# Side chains at the interface of a minibinder and a hydrolase

Target, diadenosine hexaphosphate hydrolase from Listeriaceae (possibly a single domain): MKRSIHVQAFVYNEKKDEILVVRNRNLTWAFPGGHVETNQTMEEALASKVKEQTNIDIEIESILLCKERRATWEHVCTFVFRAKPVGNALLASNDDNVFRVKWIPIPLADDLLAVDQLSLNELVRSEGVLYENYT

Starting design, an 88-residue minibinder: SSDDEDLDSLVAPLLKAVSFLFPDDDEDDEEAKKILEKIVNKAAKGLSNKQLANLIDKLFDVSAATGESNKGLQTLVYFVIRFWRRQQ

The two are predicted to dock like this:
């Protein structure tokens, strides 16, 4: 059984009521994020993945939720972080798996994100829980 | 031609329909919404999953270029996303 940690960023632009979304080459839409490597913390992985996939720098605010999937051959824990964008970088991707990156209005994003049954309005209103990194 | 070139031929008529149906950008017009949804469903019928995803991408690019909320355009994008969602 392979155990892994995944991270996802809920990157919210308050002024425009928009979130950062990637379209993968498999024609799915998702929060930016990915696998946490053994040599990095969740904070390091999230910042790195968001930068690679979207060119956006982020400030992590909290953990919104943890999703767990346990199957015969894999055990995955995914942590979804609330984050805000920092700076004014233009959207671009240096990740081969990302086809497009966009800011998507919240009302449109609920139907677009196929992998979760999350209410995006609930995520916008949620403060989450404190993330602390002691390494 | 490429999928992007074919999609340009779809985008222009859809944008014209939005301008015609929502001249004051009032998305609360239920009759206009019904007509737009029918136009979208007919235009999107027969498009592959890749073509639909590319259409959604293109319409977001158009929406971003307006620089502010365009409620008629957002309604158009919403109907295309809903059509795409039903195909999944």
């Amino acid at each position: 059984m392979k155990r892994s940690i995944h991270v996802q960023a809920f990157v919210y632009n308050e002024k425009k009521d928009e979130i950062l979304v990637v379209r993968n080459r498999n024609l799915t839409w998702a929060f930016p994020g990915g696998h946490v490597e053994t040599n990095q913390t969740m904070e390091e992985a999230l910042a790195s993945k968001v930068k690679e996939q979207t060119n956006i720098d982020i400030e992590i605010e909290s953990i919104l939720l943890c999703k767990e999937r346990r199957a015969t051959w894999e055990h995955v824990c995914t942590f979804v972080f609330r984050a805000k964008p920092v700076g004014n970088a233009l959207l671009a991707s240096n990740d081969d798996n990302v086809f497009r990156v966009k800011w998507i209005p919240i009302p449109l994003a609920d139907d677009l994100l196929a992998v979760d049954q999350l209410s995006l309005n609930e995520l916008v209103r949620s403060e989450g829980v404190l993330y602390e990194n002691y390494t | 031609s490429s999928d992007d070139e074919d999609l340009d031929s779809l985008v222009a008529p859809l944008l014209k329909a939005v301008s015609f149906l929502f001249p004051d950008d009032d998305e609360d017009d239920e009759e206009a919404k019904k007509i737009l949804e029918k136009i979208v469903n007919k235009a999107a019928k027969g498009l592959s999953n890749k073509q639909l995803a590319n259409l959604i991408d293109k319409l977001f690019d158009v929406s971003a270029a307006t620089g502010e909320s365009n409620k008629g355009l957002q309604t158009l994008v919403y109907f295309v996303i809903r059509f795409w969602r039903r195909q999944q």

The target offers a hydrophobic patch, formed by Trp29, Ile104, Leu108 and Leu112, with Leu27 and the charged Arg23, Lys102 and Asp111 around it. The binder meets this site with helices 3 and 4. All structures and changes in binding here are predictions, not measurements.

Each mutant is built on the reference, the best design so far, and compared with it. Substitutions are always in the binder, and the residues they touch belong to the target.

## Around the hydrophobic patch

Problem 1. Binder Asn54 hydrogen-bonds to Arg23, Asp61 forms a salt bridge with Lys102, Val77 packs against Leu108, and Arg85 grazes Asp111 and Ala114. What do N54D, D61Y, V77A and R85W do together?

Solution. Computed binding goes down sharply, and no reliable pose emerges. Tyrosine cannot keep the salt bridge and alanine offers Leu108 less surface. Either could matter, but neither is tested alone.

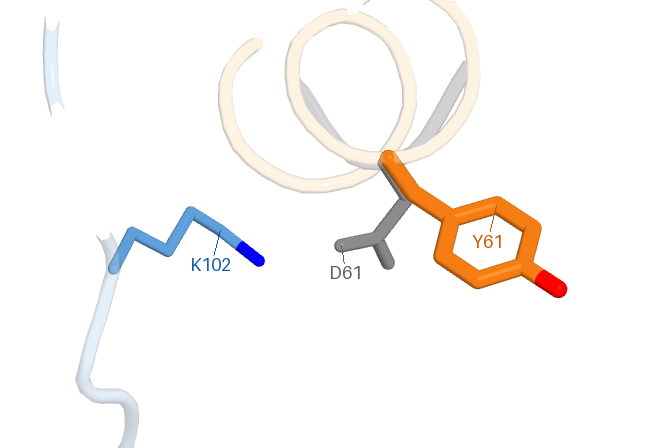
D61Y by target Lys102, overlaid on the earlier pose, with the old side chain gray, the new one orange and the target blue. Throughout, dashed lines are the polar contacts of just the one model drawn; the description keeps to bonds found in a majority of the models.

Problem 2. Binder Ile56 rests against Trp29 and Leu112. How does I56E compare?

Solution. It ranks far lower, without a dependable pose. A carboxylate among hydrophobic side chains probably gives up water with no partner to compensate.

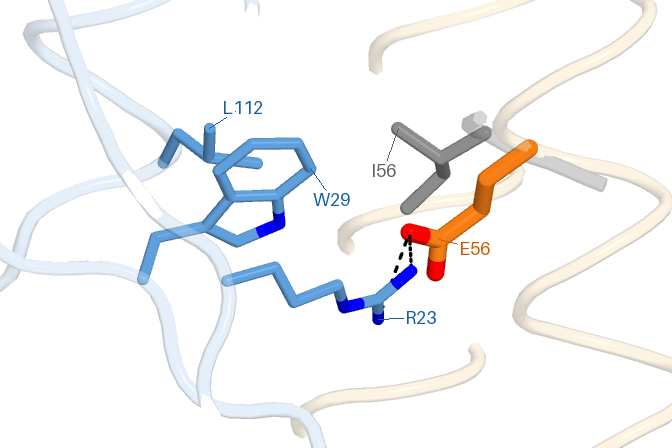
I56E with target Arg23, Trp29 and Leu112.

Problem 3. Binder Lys50 lies against Leu27, while Phe60 covers Lys102, Ile104, Leu108 and Leu112. What follows from K50A with F60H?

Solution. The modelled interface deteriorates severely, leaving the binder's placement uncertain. Polar histidine may suit this largely apolar surface poorly, though shortening residue 50 could contribute.

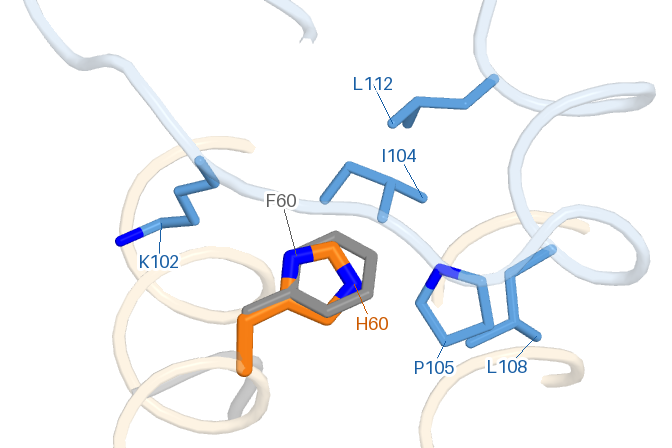
F60H, overlaid on the earlier pose, with target Lys102, Ile104, Leu108 and Leu112.

Problem 4. What does I56A do where binder Ile56 meets Trp29 and Leu112?

Solution. The mutant is far inferior by the score and has no credible pose. Alanine adds no charge, so this result and I56E together suggest that isoleucine's hydrophobic bulk matters, whether against the target or within the binder's fold.

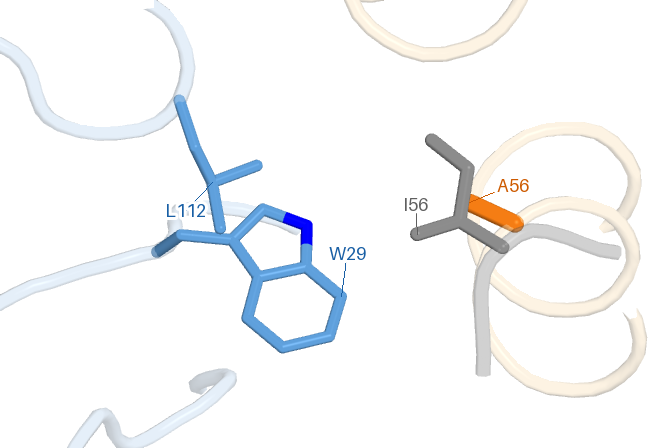
I56A beside target Trp29 and Leu112.

## Across helices 3 and 4

Problem 5. Binder Asn54 bonds to Arg23, Asp61 pairs with Lys102, Val77 contacts Leu108, and Tyr78 brushes Leu108 and Asp111. How do N54K, D61N, V77A and Y78R fare?

Solution. They are expected to reduce affinity greatly, and the pose becomes unreliable. Lysine brings positive charge toward Arg23, while asparagine removes Lys102's counter-charge. Either might outweigh any attraction between the new arginine and Asp111.

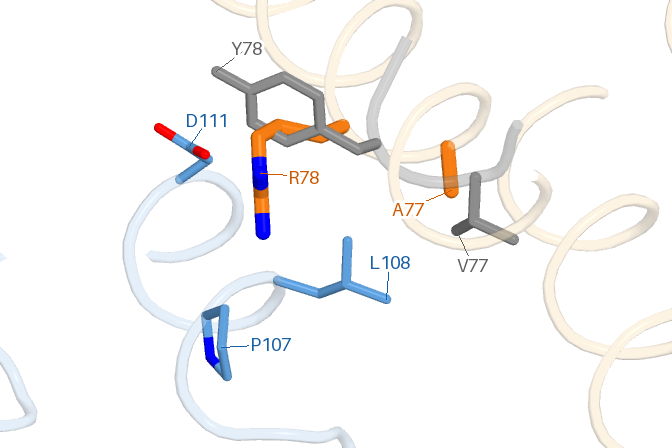
Y78R and V77A near target Pro107, Leu108 and Asp111.

Problem 6. Binder Asn49 touches Leu27, Ala53 makes a backbone hydrogen bond with Arg23, and Arg85 skims Asp111 and Ala114. Asp57 bridges to Arg23 and packs against it, Trp29 and Lys102. What comes of N49H, A53L, D57E and R85E?

Solution. The mutant ranks much lower, with no convincing placement. Longer side chains at 53 and 57 may crowd the region around Arg23, although the other substitutions cannot be excluded.

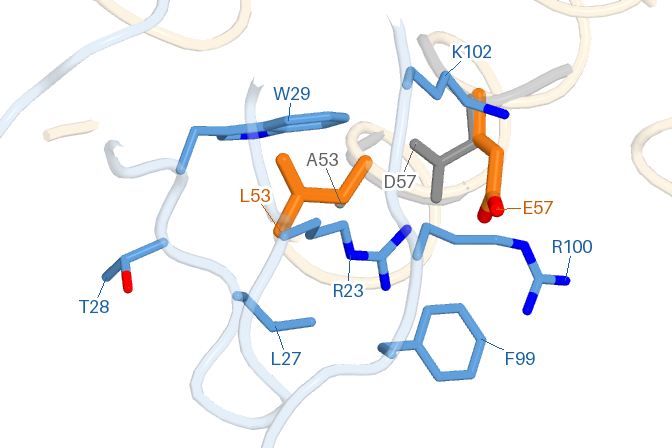
D57E and A53L, overlaid on the earlier pose, with target Arg23, Trp29, Arg100 and Lys102.

Problem 7. Binder Asn49 contacts Leu27, Ala53 bonds to Arg23, Phe60 spans Lys102, Ile104, Leu108 and Leu112, and Gln74 grazes Pro105 and Leu108. What is the effect of N49L, A53S, F60L and Q74M?

Solution. The modelled interface improves, and this mutant becomes the reference. Binder Ser53 hydrogen-bonds to Arg23 and Trp29, Leu60 packs against Trp29, Lys102 and Ile104, and Met74 lies on Pro107 and Leu108. Leu49 has no lasting contact. Binder Asp57 gains salt bridges with Arg100 and Lys102 but stops packing against Arg23, and Ile56 loses its packing on Trp29. The smaller leucine may let helix 3 settle differently while methionine covers more apolar surface, but the credit belongs to the set.

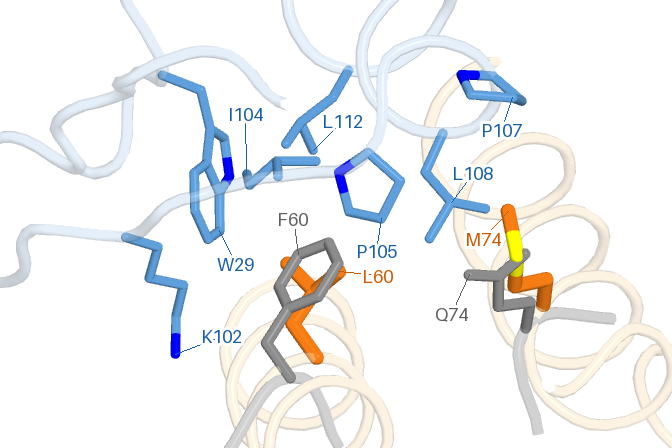
F60L and Q74M with target Trp29, Lys102, Ile104, Pro107 and Leu108.

Problem 8. Binder Ser53 bonds to Arg23 and Trp29, Asn54 to Arg23, and Asp61 pairs with Lys102. Leu60 contacts Trp29, Lys102 and Ile104. How do S53T, N54D, L60M and D61E compare?

Solution. Computed binding drops steeply, and no trustworthy pose remains. Each change is chemically modest, which suggests that this face depends on exact length and shape, or on residue 54 staying neutral.

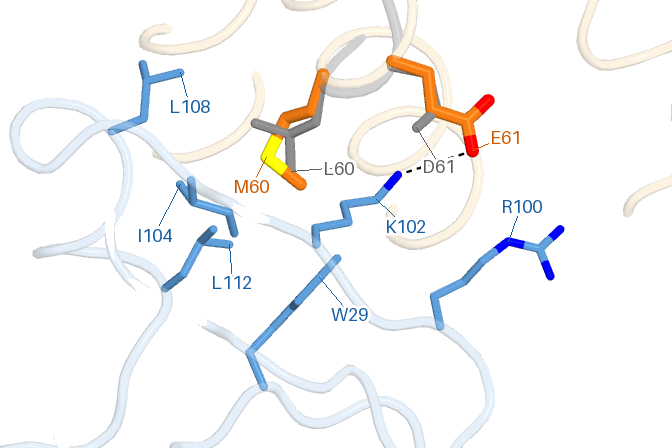
L60M and D61E with target Trp29, Arg100, Lys102 and Ile104.

Problem 9. Binder Lys50 touches Leu27, Asn54 bonds to Arg23, Val77 meets Leu108, and Arg82 forms a salt bridge with Asp111. What do K50I, N54W, V77F and R82Y produce?

Solution. This mutant is far inferior by the score, its pose unresolved. Aromatic rings replace polar partners of Arg23 and Asp111, and phenylalanine may overfill the space by Leu108.

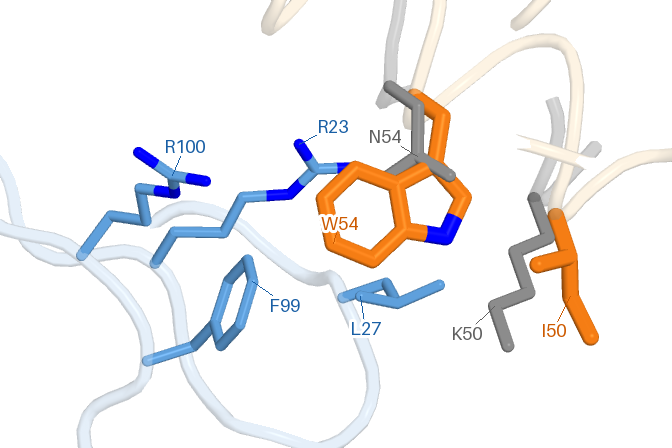
N54W and K50I near target Arg23, Leu27, Phe99 and Arg100.

## The Leu27 and Asp111 edges

Problem 10. Binder Lys50 packs against Leu27. What does K50L change?

Solution. Computed binding is about level, so the reference stays. Leucine keeps the contact, suggesting that lysine's hydrocarbon stem does the work and its charge matters little.

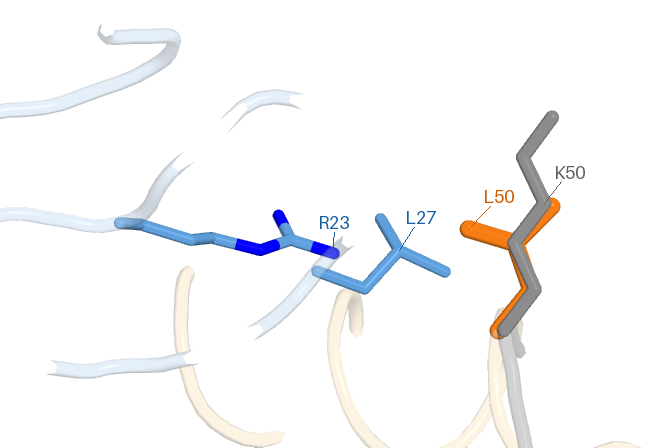
K50L beside target Arg23 and Leu27.

Problem 11. Binder Tyr78 makes only glancing contact with Leu108 and Asp111. How does Y78Q fare?

Solution. It is expected to enhance affinity and is carried forward. Binder Gln78 packs against Leu108 and hydrogen-bonds to Asp111. A flexible stem with an amide tip probably suits this boundary between apolar and acidic surface better than a rigid ring.

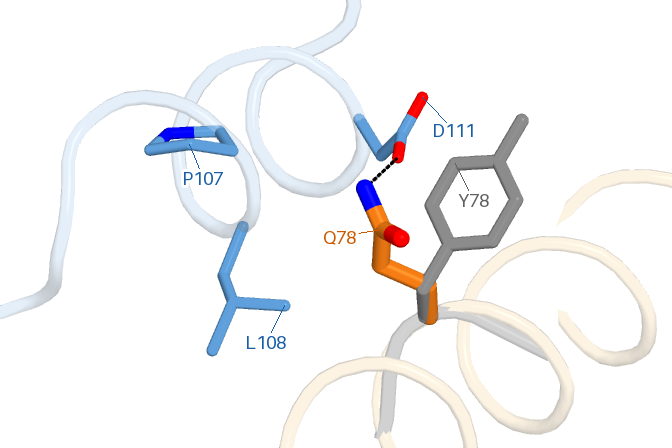
Y78Q with target Pro107, Leu108 and Asp111.

## Near Arg23 and Trp29

Problem 12. In this reference, binder Ser53 bonds to Arg23, and Ile56 only brushes Trp29 and Leu112. What follows from S53D with I56F?

Solution. The mutant ranks far lower and lacks a reliable pose. Phenylalanine may be too large for a position that also rejects alanine and glutamate, but the aspartate could share responsibility.

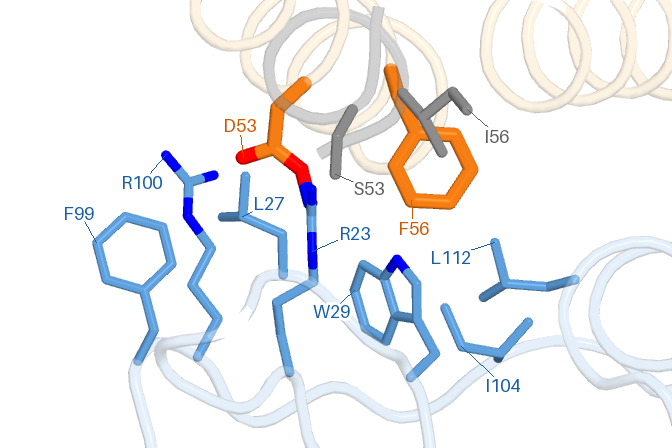
S53D and I56F with target Arg23, Trp29 and Leu112.

Problem 13. Binder Asp57 now bridges to Arg23, Arg100 and Lys102 and packs against Trp29. Lys50 touches Leu27, Leu60 contacts Trp29, Lys102 and Ile104, and Gln78 meets Leu108 and Asp111. What do K50L, D57N, L60D and Q78K do?

Solution. The modelled interface deteriorates drastically, with no settled pose. K50L is neutral alone, which points to the others. Asparagine removes the charge serving the basic cluster, and aspartate puts one on the hydrophobic patch.

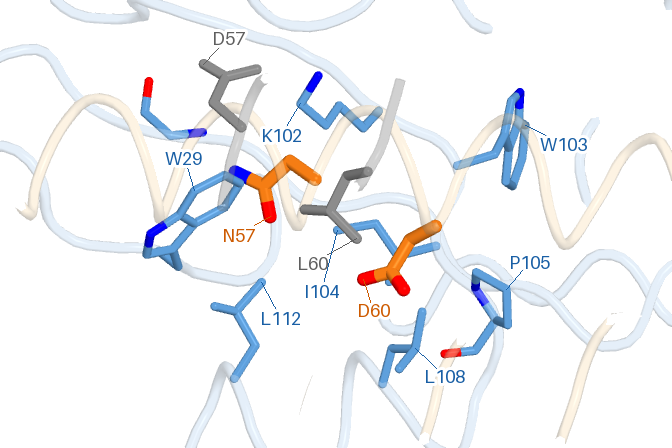
D57N and L60D, overlaid on the earlier pose, with target Arg23, Trp29, Lys102 and Ile104.

Problem 14. Binder Lys50 touches Leu27, Asp57 pairs with the basic cluster, Gln78 bonds to Asp111, and Ile81 packs against Asp111 and Leu112. How do K50R, D57F, Q78T and I81Y compare?

Solution. Computed binding goes far down, and the placement is again uncertain. Losing the salt bridges at 57 is a plausible cause, as is crowding by tyrosine at 81.

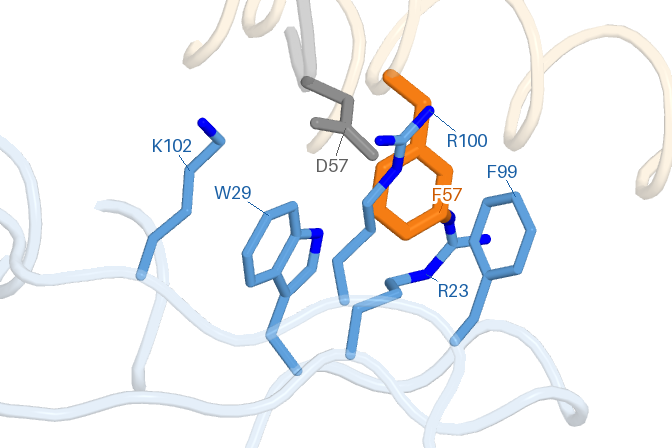
D57F among target Arg23, Trp29, Arg100 and Lys102.

## The rim and its surroundings

Problem 15. Binder Lys34, in helix 2, has no persistent contact with the target. What does K34R do?

Solution. It ranks about the same and is not kept. Arginine preserves the charge and also makes no steady contact. Binder Ser53 regains a hydrogen bond to Trp29, without evident benefit.

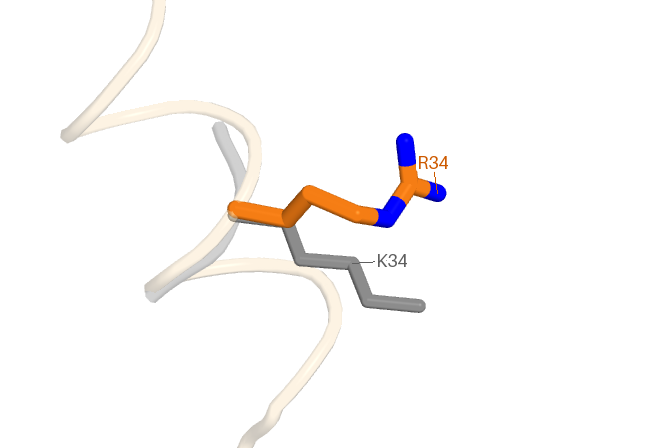
K34R, with no target residue close enough to draw.

Problem 16. Binder Ser63, in helix 3, also lacks a steady contact. What comes of S63Q?

Solution. The mutant is superior by the score and becomes the reference. Binder Gln63 packs against Pro105 and Leu108, so its extra length probably extends the interface. Binder Ile81 gains contact with Leu108, and Glu68 with Pro105, though Glu68 also comes near the like-charged target Asp17.

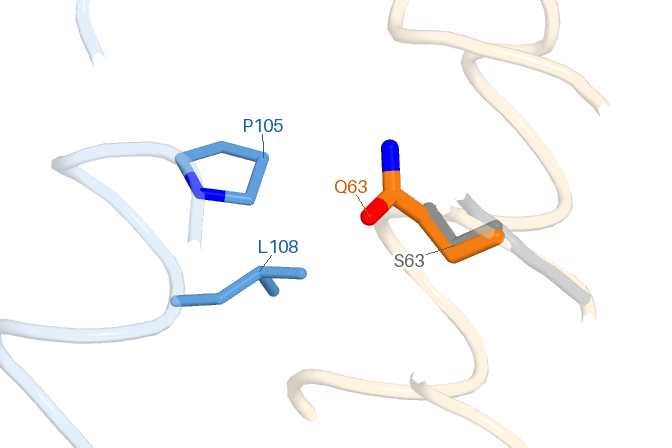
S63Q with target Pro105 and Leu108.

Problem 17. Binder Val77, in helix 4, packs against Leu108. How does V77P fare?

Solution. It is expected to reduce affinity greatly. Proline still touches Leu108, and binder Ile56 and Met74 gain packing on Trp29 and Pro107, respectively. However, binder Ser53 loses its bond to Arg23, Asp57 stops packing against Arg100, and Glu68 leaves target Asp17. Lacking a backbone NH, proline probably distorts the helix and shifts the interface.

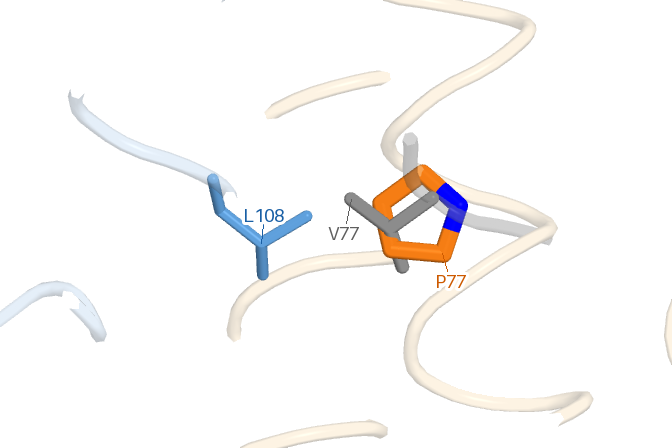
V77P beside target Leu108.

Problem 18. Binder Ser53 bonds to Arg23, and Trp84 packs against Trp29 and Leu112. What is the result of S53D with W84Y?

Solution. The mutant ranks lower. Binder Asp53 packs against Arg23 and Trp29, with a salt bridge to the first and a hydrogen bond to the second. Yet Tyr84 keeps only Leu112, and binder Asp57 also loses Trp29. The lost packing may outweigh the new salt bridge. Since a pose survives with Asp53, I56F looks the likelier disruption in Problem 12, though the references differ.

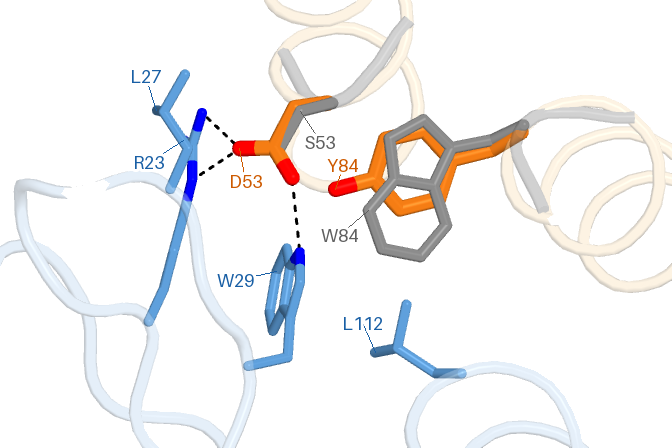
S53D and W84Y with target Arg23, Trp29 and Leu112.

Problem 19. Binder Ile35 and Glu37, in helix 2, have no steady target contacts. What do I35K and E37K do together?

Solution. Computed binding goes up, and both are kept. Neither lysine makes a lasting contact, so the interface does not explain the gain. An effect on the binder's fold or overall charge is possible.

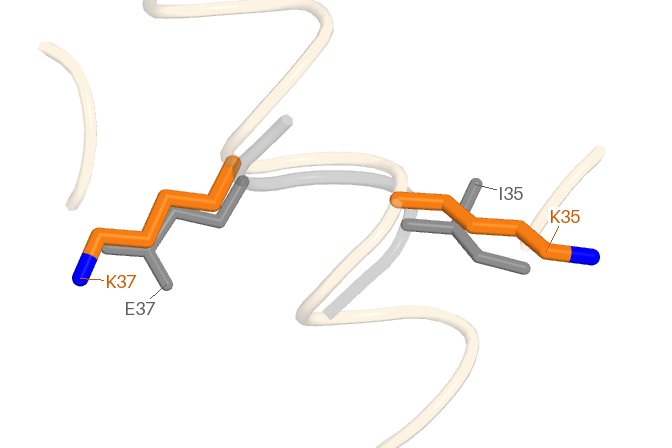
I35K and E37K, with no target residue close enough to draw.

## What this target wants from a binder

That mutant is the best overall, ranking far above the start with a confidently predicted interface. It carries I35K, E37K, N49L, A53S, F60L, S63Q, Q74M and Y78Q.

Final design: SSDDEDLDSLVAPLLKAVSFLFPDDDEDDEEAKKKLKKIVNKAAKGLSLKQLSNLIDKLLDVQAATGESNKGLMTLVQFVIRFWRRQQ

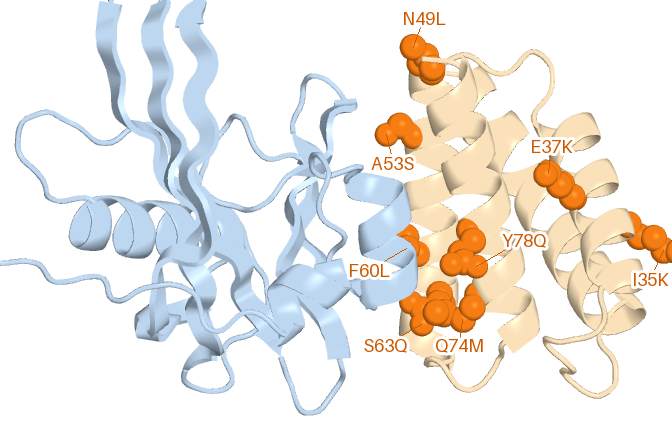
The final complex, with the target pale blue, the binder pale orange and side chains that differ from the start as orange spheres.

The predictions favor short, polar binder residues facing the target's basic cluster. Binder Asp57 pairs with Arg23, Arg100 and Lys102, Asp61 also pairs with Lys102, and Ser53 and Asn54 hydrogen-bond to Arg23. Every mutant altering 54, 57 or 61 ranks far lower, although each carries other changes.

Over the target's hydrophobic patch, they favor aliphatic side chains at binder positions 60, 74, 77 and 81, with tryptophan at 84 to reach Trp29 and Leu112. Isoleucine remains preferred at 56 despite its faded contacts. At the rim, single substitutions support glutamine at 63, against target Pro105 and Leu108, and at 78, where it joins binder Arg82 in engaging Asp111. Position 50 accepts lysine or leucine against target Leu27.

The predictions argue against charging or shrinking binder residue 56 and against proline at 77. Less directly, they discourage polar residues at 60 and aromatic rings in place of the partners of the target's charged residues.